# Side-chain recognition between a nanobody and a bacterial cofactor biosynthesis protein

The target is a bacterial dinitrogenase iron-molybdenum cofactor biosynthesis domain-containing protein.

Target sequence: MNIAISAAGPTLDSPVFDEFRRTPFLLIVNVDTMECTSIPHAAHEGSDTALADTVLEHRCEALITGKIGEEAFKILADDHVTRYVGSGLTAGMALEAMEARSLKLIRNPDGSDECNENHHEVEELQVCSGHTH

Starting binder, a nanobody (VHH) of 123 residues: EVQLLESGGGEVQPGGSLRLSCAASGFTLSSYVMSWYRQAPGKQREWVSTIDPEGITFYAESVKGRFTISRDNAKNTLYLQMSSLRAEDTAVYYCARGTRNYILSPNSPSAVWGQGTLVTVKP

Predicted structure:
């Protein structure tokens, strides 16, 4: 099972990065083996869809990040990649918190914590979209 | 075989400069993600800087603006130009080869490391 993490550096000791589109590294962690590989990323575009495609290409089940743009959010949500808030933690601490079910979900693409208010609301229920466990 | 050999370390005063070199053999350096790490006594190895095959560079926040990673493809050599050196930069500096696309973690058995070169910034 692979987990993607936005990070300021290439190791699990690195802080989670505050903006997905500008992350200098995307960590790919296999939680069964704890192998970590890091993909350096040059933030020169206004779009983060290539990063989202990379998360999908590595068959990640979740992404731990800070803020995420609407396009990348939609791509990941449509393909059932769960998004977690990891800001303020190192990548390794964020992984542990996700395993302990203590990370907050990213419910809206603009960083809002509001439930069931966004344009991607296809499920109709009173619950927030993007919940997966 | 595949080898990395660092050089250029030494003693320097605060505010001084050094250039580290890492000579690569057994592979084409420009085809790989290449990094510098450092290890202070009693601490874990800390990432410093990375250059990817396209020549795009990345820096740890603690060294940004003071250190410059570069390479000379004709000499198959990686460089770290260090300036405005501080006591906290005292460490053994290592170069490391990742994959063609990825940085490998410091404890990966697939990562290739040099033996290191000591940089001492005197008080």
């Amino acid at each position: 099972m692979n987990i993607a993490i936005s990070a300021a550096g290439p190791t699990l000791d690195s802080p989670v990065f505050d903006e997905f589109r500008r992350t200098p590294f995307l960590l790919i962690v296999n939680v069964d083996t704890m192998e970590c590989t890091s993909i350096p990323h040059a933030a020169h575009e206004g779009s983060d869809t290539a990063l989202a495609d990379t998360v999908l290409e590595h068959r990640c089940e979740a992404l731990i990040t800070g803020k995420i743009g609407e396009e990348a959010f939609k791509i990941l949500a449509d393909d059932h990649v769960t998004r977690y808030v990891g800001s303020g933690l190192t990548a390794g601490m964020a992984l542990e918190a996700m395993e302990a079910r203590s990370l907050k979900l990213i419910r809206n693409p603009d960083g809002s914590d509001e439930c069931n208010e966004n344009h991607h609301e296809v499920e109709e229920l009173q619950v927030c979209s993007g919940h997966t466990h | 075989e595949v080898q990395l050999l660092e050089s250029g370390g030494g003693e320097v005063q605060p505010g001084g400069s050094l250039r580290l070199s890492c000579a690569a053999s057994g592979f084409t350096l420009s085809s790989y993600v290449m990094s510098w790490y450092r290890q202070a006594p009693g601490k874990q190895r800390e990432w410093v800087s990375t250059i990817d095959p396209e020549g795009i560079t990345f820096y740890a926040e603690s060294v940004k603006g003071r250190f410059t990673i570069s390479r000379d493809n004709a000499k198959n050599t990686l460089y770290l130009q260090m300036s405005s050196l501080r006591a906290e930069d005292t460490a053994v500096y290592y170069c490391a080869r990742g994959t063609r696309n990825y940085i490998l973690s410091p404890n990966s058995p697939s990562a290739v490391w040099g033996q290191g070169t000591l940089v001492t910034v005197k008080p």

The site centres on a target strand running from Glu35 to Pro40, together with Phe25, nearby loops and the helix residue His58. In the starting binder, framework Trp47 rests against target Gly9, Pro10 and Phe25. From the binding loop CDR2, Ile56 meets target Ala42, and Phe58 meets Phe25, Pro40 and His41. From CDR3, Tyr102 lies against target Ile39 and hydrogen-bonds to His58, while Ile103 contacts Pro10 and Phe25 and pairs its backbone with that of Ser38.

All structures and effects on binding described here are computed, and none comes from a laboratory measurement. Residues are numbered sequentially along each chain, without an antibody numbering scheme. Each variant is compared with the parent sequence, meaning the best design up to that point.

1. S105L replaces a CDR3 serine that only grazes target Cys36. The S105L variant of the binder is predicted to lose a great deal of affinity. It cannot be placed reliably on the target, so its contacts are unknown. A plausible inference is that this position lies too close to the target strand to accommodate a bulky leucine.

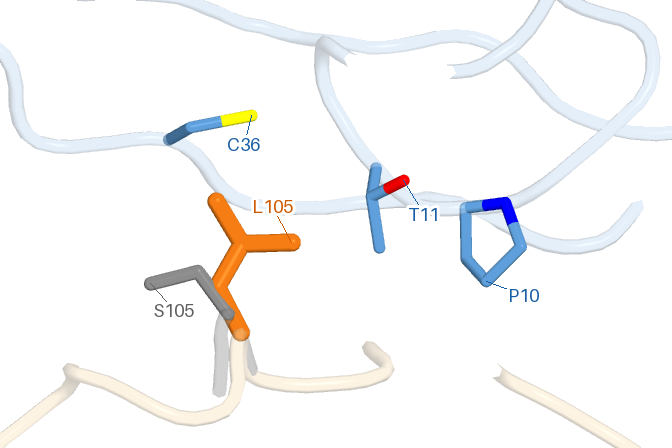
S105L, with the old side chain in gray, the new one in orange, and target Pro10, Thr11 and Cys36 in blue. Dashes in these pictures mark polar contacts in a single prediction; a bond that most other predictions lack is treated as absent in the text.

2. F58E puts glutamate in place of the CDR2 ring that lies against target Phe25, Pro40 and His41. Against the target, F58E is expected to make for a worse binder. No dependable binding geometry emerges. These target rings offer broad surfaces to an aromatic partner, and a flexible, charged side chain is probably a poor substitute.

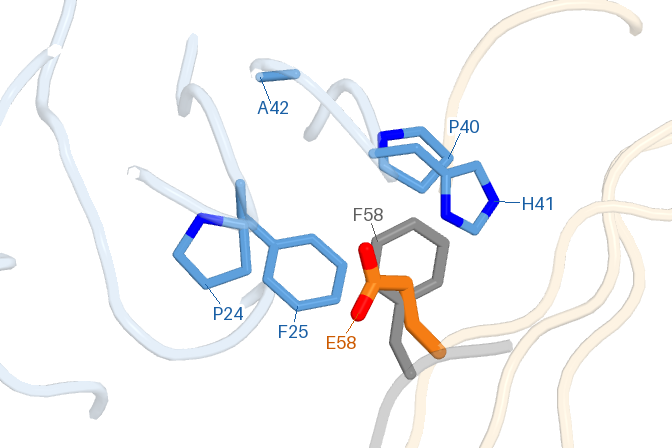
F58E with target Pro24, Phe25, Pro40, His41 and Ala42.

3. P106G removes a CDR3 proline that has only marginal contact with target Thr11. Following P106G, the modelled complex shows severely impaired binding, and the position of the binder becomes uncertain. So light a contact hardly explains the loss. Proline restricts the backbone whereas glycine frees it, which suggests that Pro106 helps hold the loop in shape.

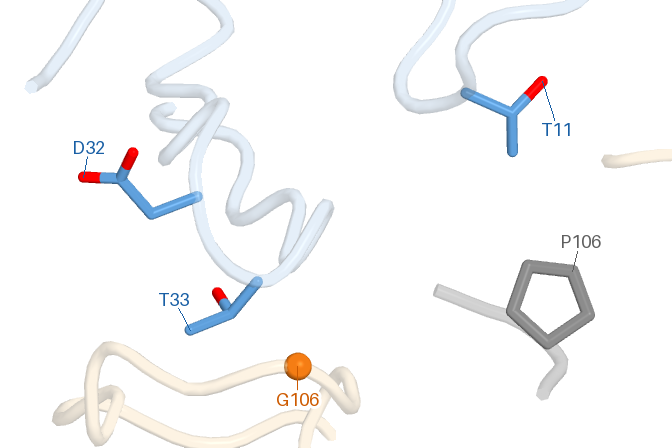
P106G laid onto the pose of the parent sequence, with target Thr11, Asp32 and Thr33.

4. F58T substitutes a small, uncharged residue for the phenylalanine that meets target Phe25, Pro40 and His41. When F58T is introduced, the complex is predicted to be much weaker. Again there is no trustworthy arrangement to inspect. Since neutral threonine is harmful as well as glutamate, the likely common cause is loss of the large nonpolar ring.

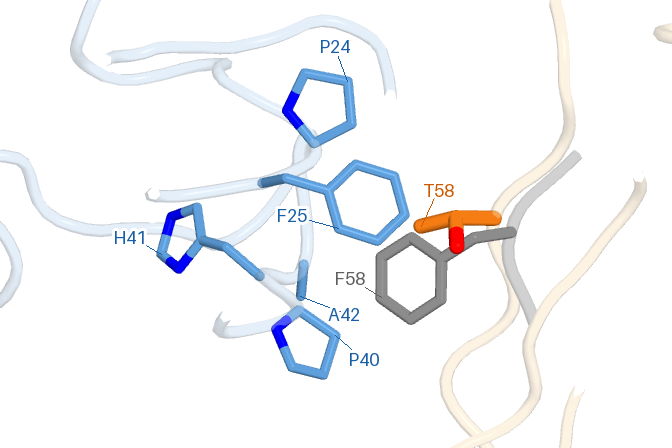
F58T with target Pro24, Phe25, Pro40, His41 and Ala42.

5. S105G removes the side chain of the serine that brushes target Cys36. With S105G in place, computed binding rises, and the mutation enters the parent sequence. Gly105 forms a backbone hydrogen bond with the backbone of Cys36. Taken with the leucine result, this suggests that minimal bulk, perhaps aided by glycine's flexibility, lets the two main chains approach each other.

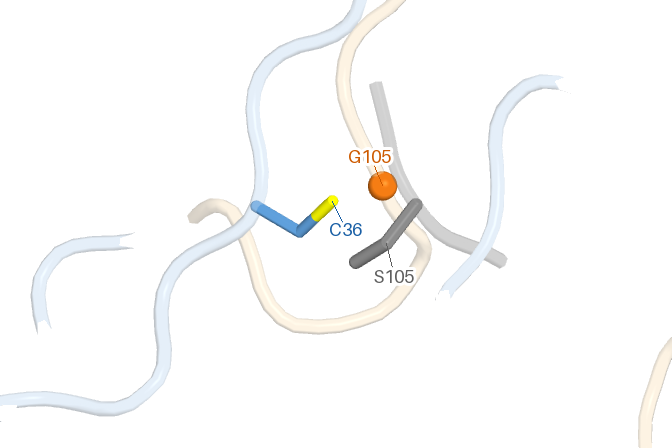
S105G beside target Cys36.

6. D52T changes a CDR2 aspartate that has no consistent contact with the target. The D52T variant gains predicted affinity and becomes the parent sequence, now D52T/S105G. Thr52 sits against target Pro40, and binder Phe58 extends its contacts to target Pro24. An uncharged side chain with a methyl group probably suits the proline ring better than a carboxylate, which prefers to remain in water.

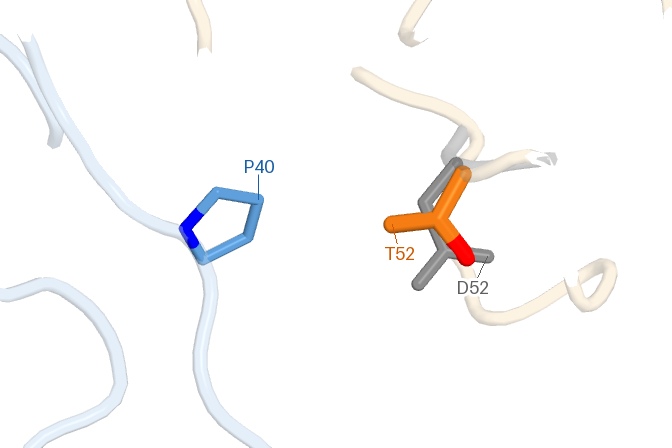
D52T beside target Pro40.

7. N101G replaces a CDR3 asparagine in glancing contact with target Pro40. The mutation makes for a worse binder in the prediction. Gly101 keeps the faint contact, but binder Phe58 no longer engages target Pro24. Added flexibility at this point in the loop may shift the way the nanobody sits, so glycine's benefit at one position need not transfer to another.

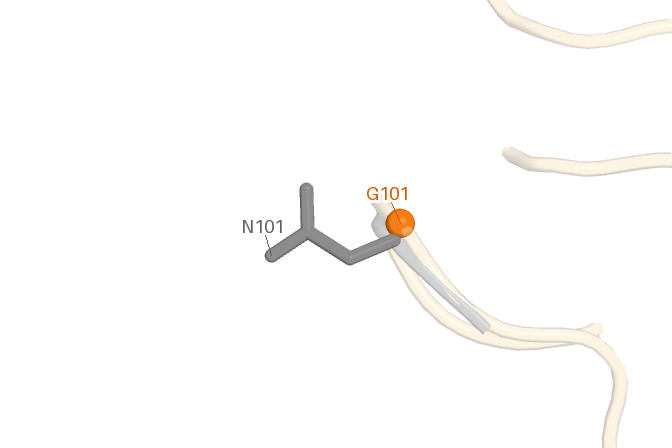
N101G, with no target residue close enough to be drawn.

8. L104I exchanges a CDR3 leucine, which skims target Cys36 and Thr37, for its isomer. Following L104I, the complex shows greatly impaired binding in the model. Ile104 retains only the light contact with Cys36, a small change for so large an effect. Isoleucine branches next to the backbone and may distort the segment between binder residues 103 and 105, both of which bond to the target strand.

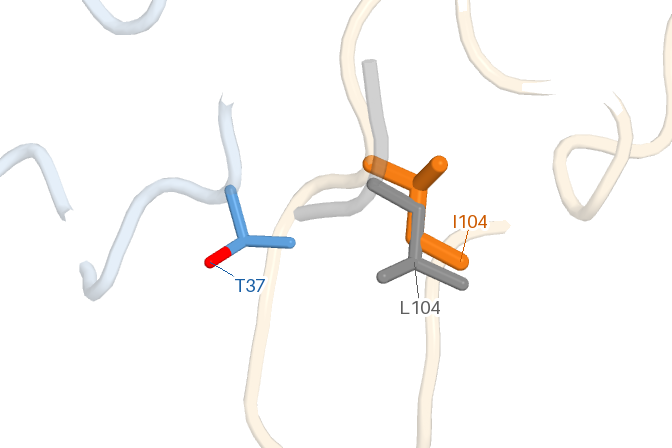
L104I beside target Thr37.

9. N107R introduces a long, positively charged side chain at a CDR3 position with no persistent target contact. When N107R is introduced, the predicted strength of the complex is essentially no different, and the parent sequence keeps Asn107. Arginine likewise finds no steady partner, so its charge presumably stays in solvent.

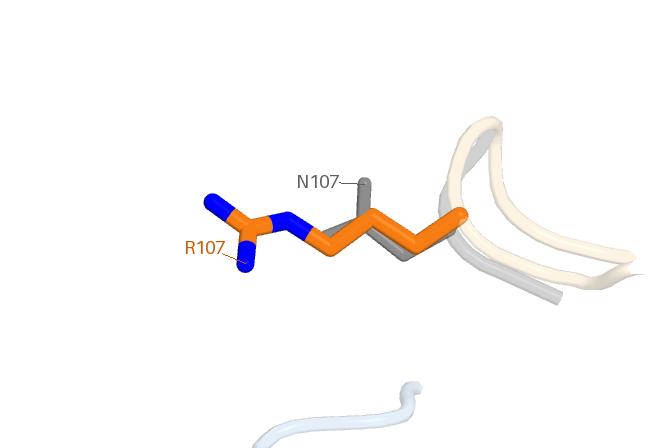
N107R, with no target residue near enough to appear.

10. F58D places aspartate where phenylalanine now spans target Pro24, Phe25, Pro40 and His41. With F58D in place, predicted binding falls steeply, and the binder has no well-defined placement. A short, charged side chain seems unable to cover this cluster of rings. Glutamate, threonine and aspartate all point to the importance of the nonpolar surface that Phe58 supplies.

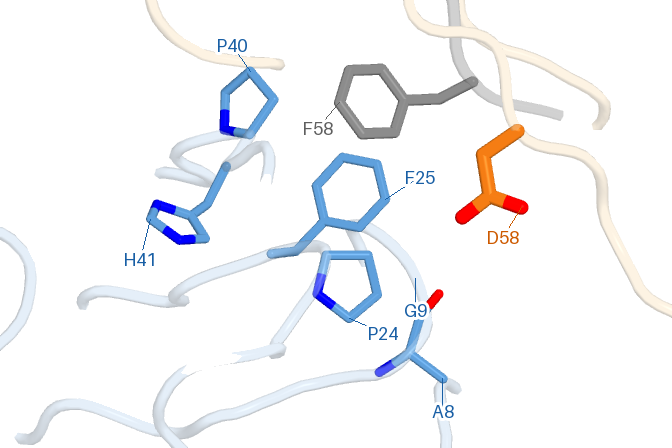
F58D with target Ala8, Gly9, Pro24, Phe25, Pro40 and His41.

11. I103V shortens a CDR3 isoleucine that, in the current parent sequence, contacts target Pro10, Phe25 and Pro40 and shares a backbone hydrogen bond with Ser38. The I103V variant is predicted to gain affinity by a large margin, and the parent sequence becomes D52T/I103V/S105G. Val103 keeps the Pro10 contact and the Ser38 bond but gives up Phe25 and Pro40. The contacts alone do not explain the gain. Isoleucine's extra carbon may crowd the interface, with valine allowing a more relaxed fit.

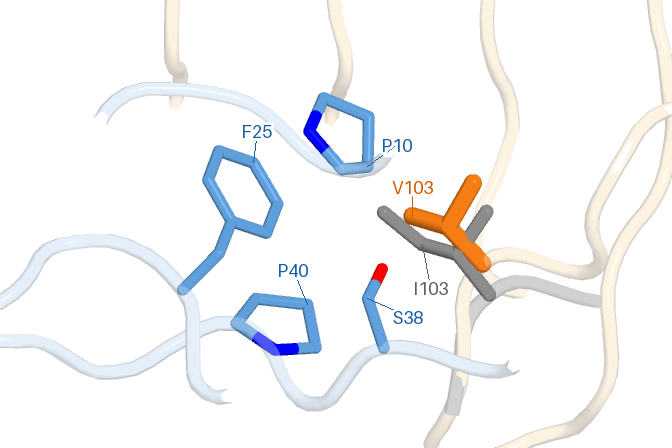
I103V with target Pro10, Phe25, Ser38 and Pro40.

12. N101Y installs an aromatic ring where asparagine now lightly borders target Ser38, Ile39 and Pro40. Against the target, N101Y is expected to make for a practically unchanged binder, and it is not carried forward. Tyr101 stays on the fringe of the same residues, while binder Tyr102 gains packing against target His58, and binder Leu104 against target Thr37. These extra contacts apparently bring no net benefit.

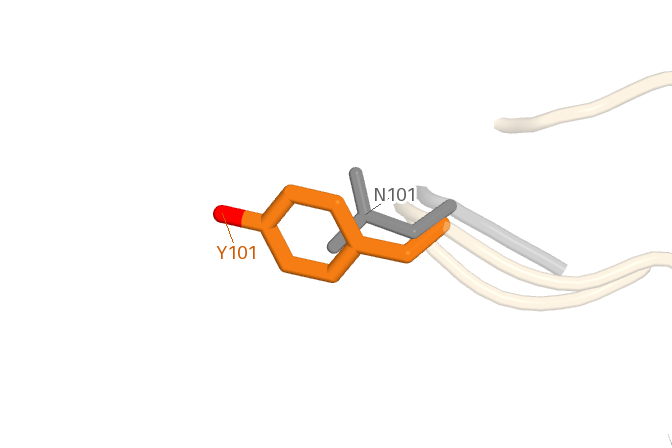
N101Y, with no target residue within drawing distance.

13. S108N enlarges a CDR3 serine that just reaches target Glu35. Following S108N, the complex shows about the same computed binding, so Ser108 stays. Asn108 grazes target Cys36 instead, and binder Tyr102 picks up contact with target Thr37. The position seems peripheral enough to accept either small polar residue.

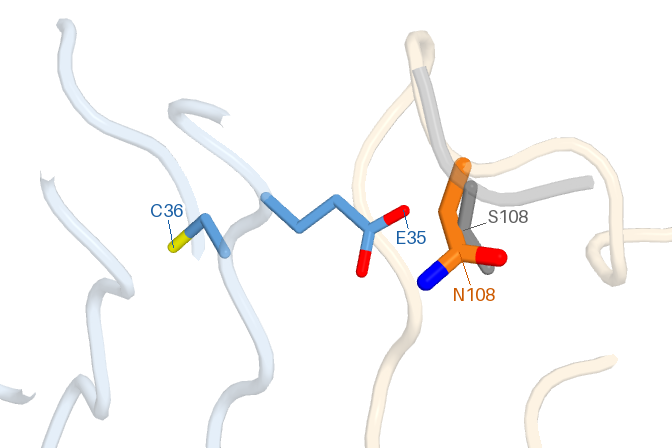
S108N with target Glu35 and Cys36.

14. N107S shortens the CDR3 asparagine that has no lasting contact with the target. When N107S is introduced, the modelled complex is weaker. Ser107 also lacks a steady partner, but binder Tyr102 loses its hydrogen bond to target His58 while gaining contact with Thr37, and binder Gly105 loses its backbone bond to target Cys36. The effect appears to travel through the loop. Because arginine is tolerated here, the loop may favor a side chain longer than serine without requiring asparagine itself.

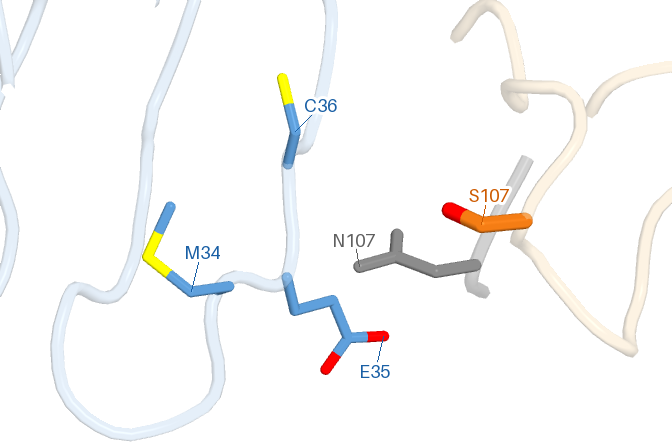
N107S with target Met34, Glu35 and Cys36.

15. L104I recurs, this time next to Val103, with the original leucine still in light contact with target Cys36 and Thr37. With L104I in place, expected binding falls. Ile104 once more brushes only Cys36. The penalty appears with either isoleucine or valine at position 103, supporting the inference that branching close to the backbone is unfavorable at 104.

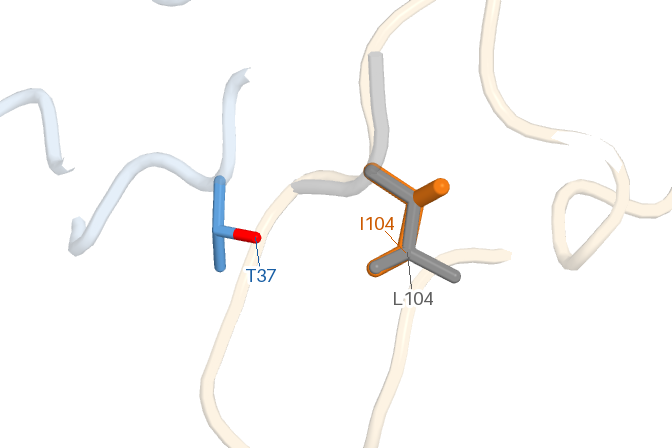
L104I with target Thr37.

16. I56L moves the branch point of the CDR2 side chain that rests on target Ala42. The I56L variant roughly keeps its predicted affinity, and the parent sequence retains Ile56. Leu56 makes the same contact, which suggests that the small nonpolar surface of alanine accepts either shape.

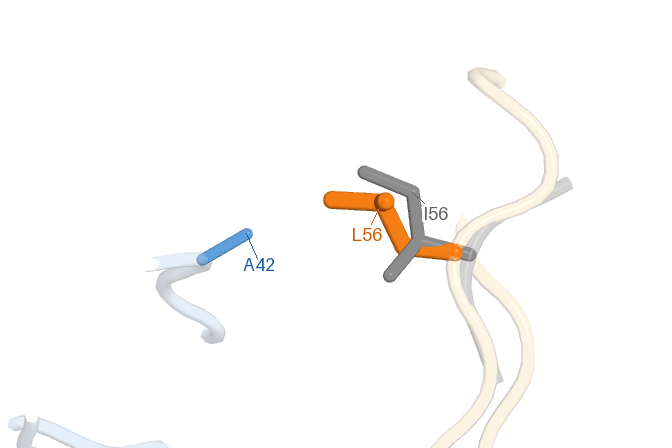
I56L beside target Ala42.

The best design overall is D52T/I103V/S105G. It is predicted to bind far better than the starting nanobody, and its interface is modelled with confidence.

Final sequence: EVQLLESGGGEVQPGGSLRLSCAASGFTLSSYVMSWYRQAPGKQREWVSTITPEGITFYAESVKGRFTISRDNAKNTLYLQMSSLRAEDTAVYYCARGTRNYVLGPNSPSAVWGQGTLVTVKP

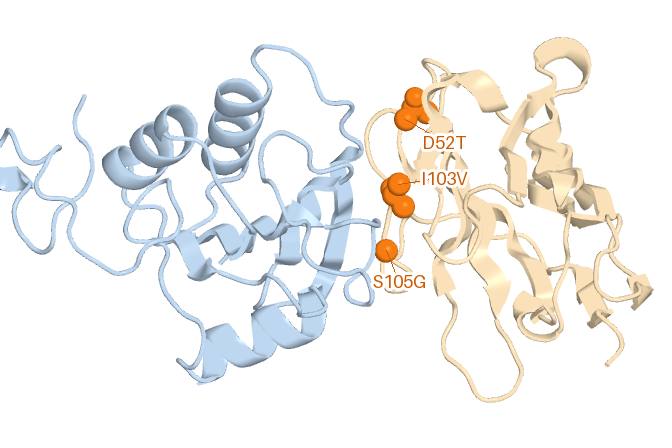
The final complex, with the target in pale blue, the binder in pale orange and the side chains that differ from the start as orange spheres.

For this target, the predictions favor a binder whose CDR3 backbone fits closely against the strand, with Val103 hydrogen-bonded to target Ser38 and Gly105 to target Cys36. Small residues suit these positions: valine over isoleucine at 103, and glycine over serine or, especially, leucine at 105. Beside them, binder Tyr102 lies along target Ser38 and Ile39 and bonds to His58.

The predictions also favor nonpolar cover for the target's rings. Binder Phe58 provides an aromatic surface for target Pro24, Phe25, Pro40 and His41, uncharged Thr52 meets target Pro40, and either isoleucine or leucine at 56 serves for target Ala42. Binder Trp47 covers target Gly9, Pro10 and Phe25, although neither it nor Tyr102 is tested by mutation.

The changes to avoid are acidic or small polar residues at 58, bulk at 105, and those that probably disturb the shape of CDR3: glycine at 101 or 106, isoleucine at 104 and serine at 107. The residues at these last four positions have little or no contact with the target, yet predicted binding depends on them.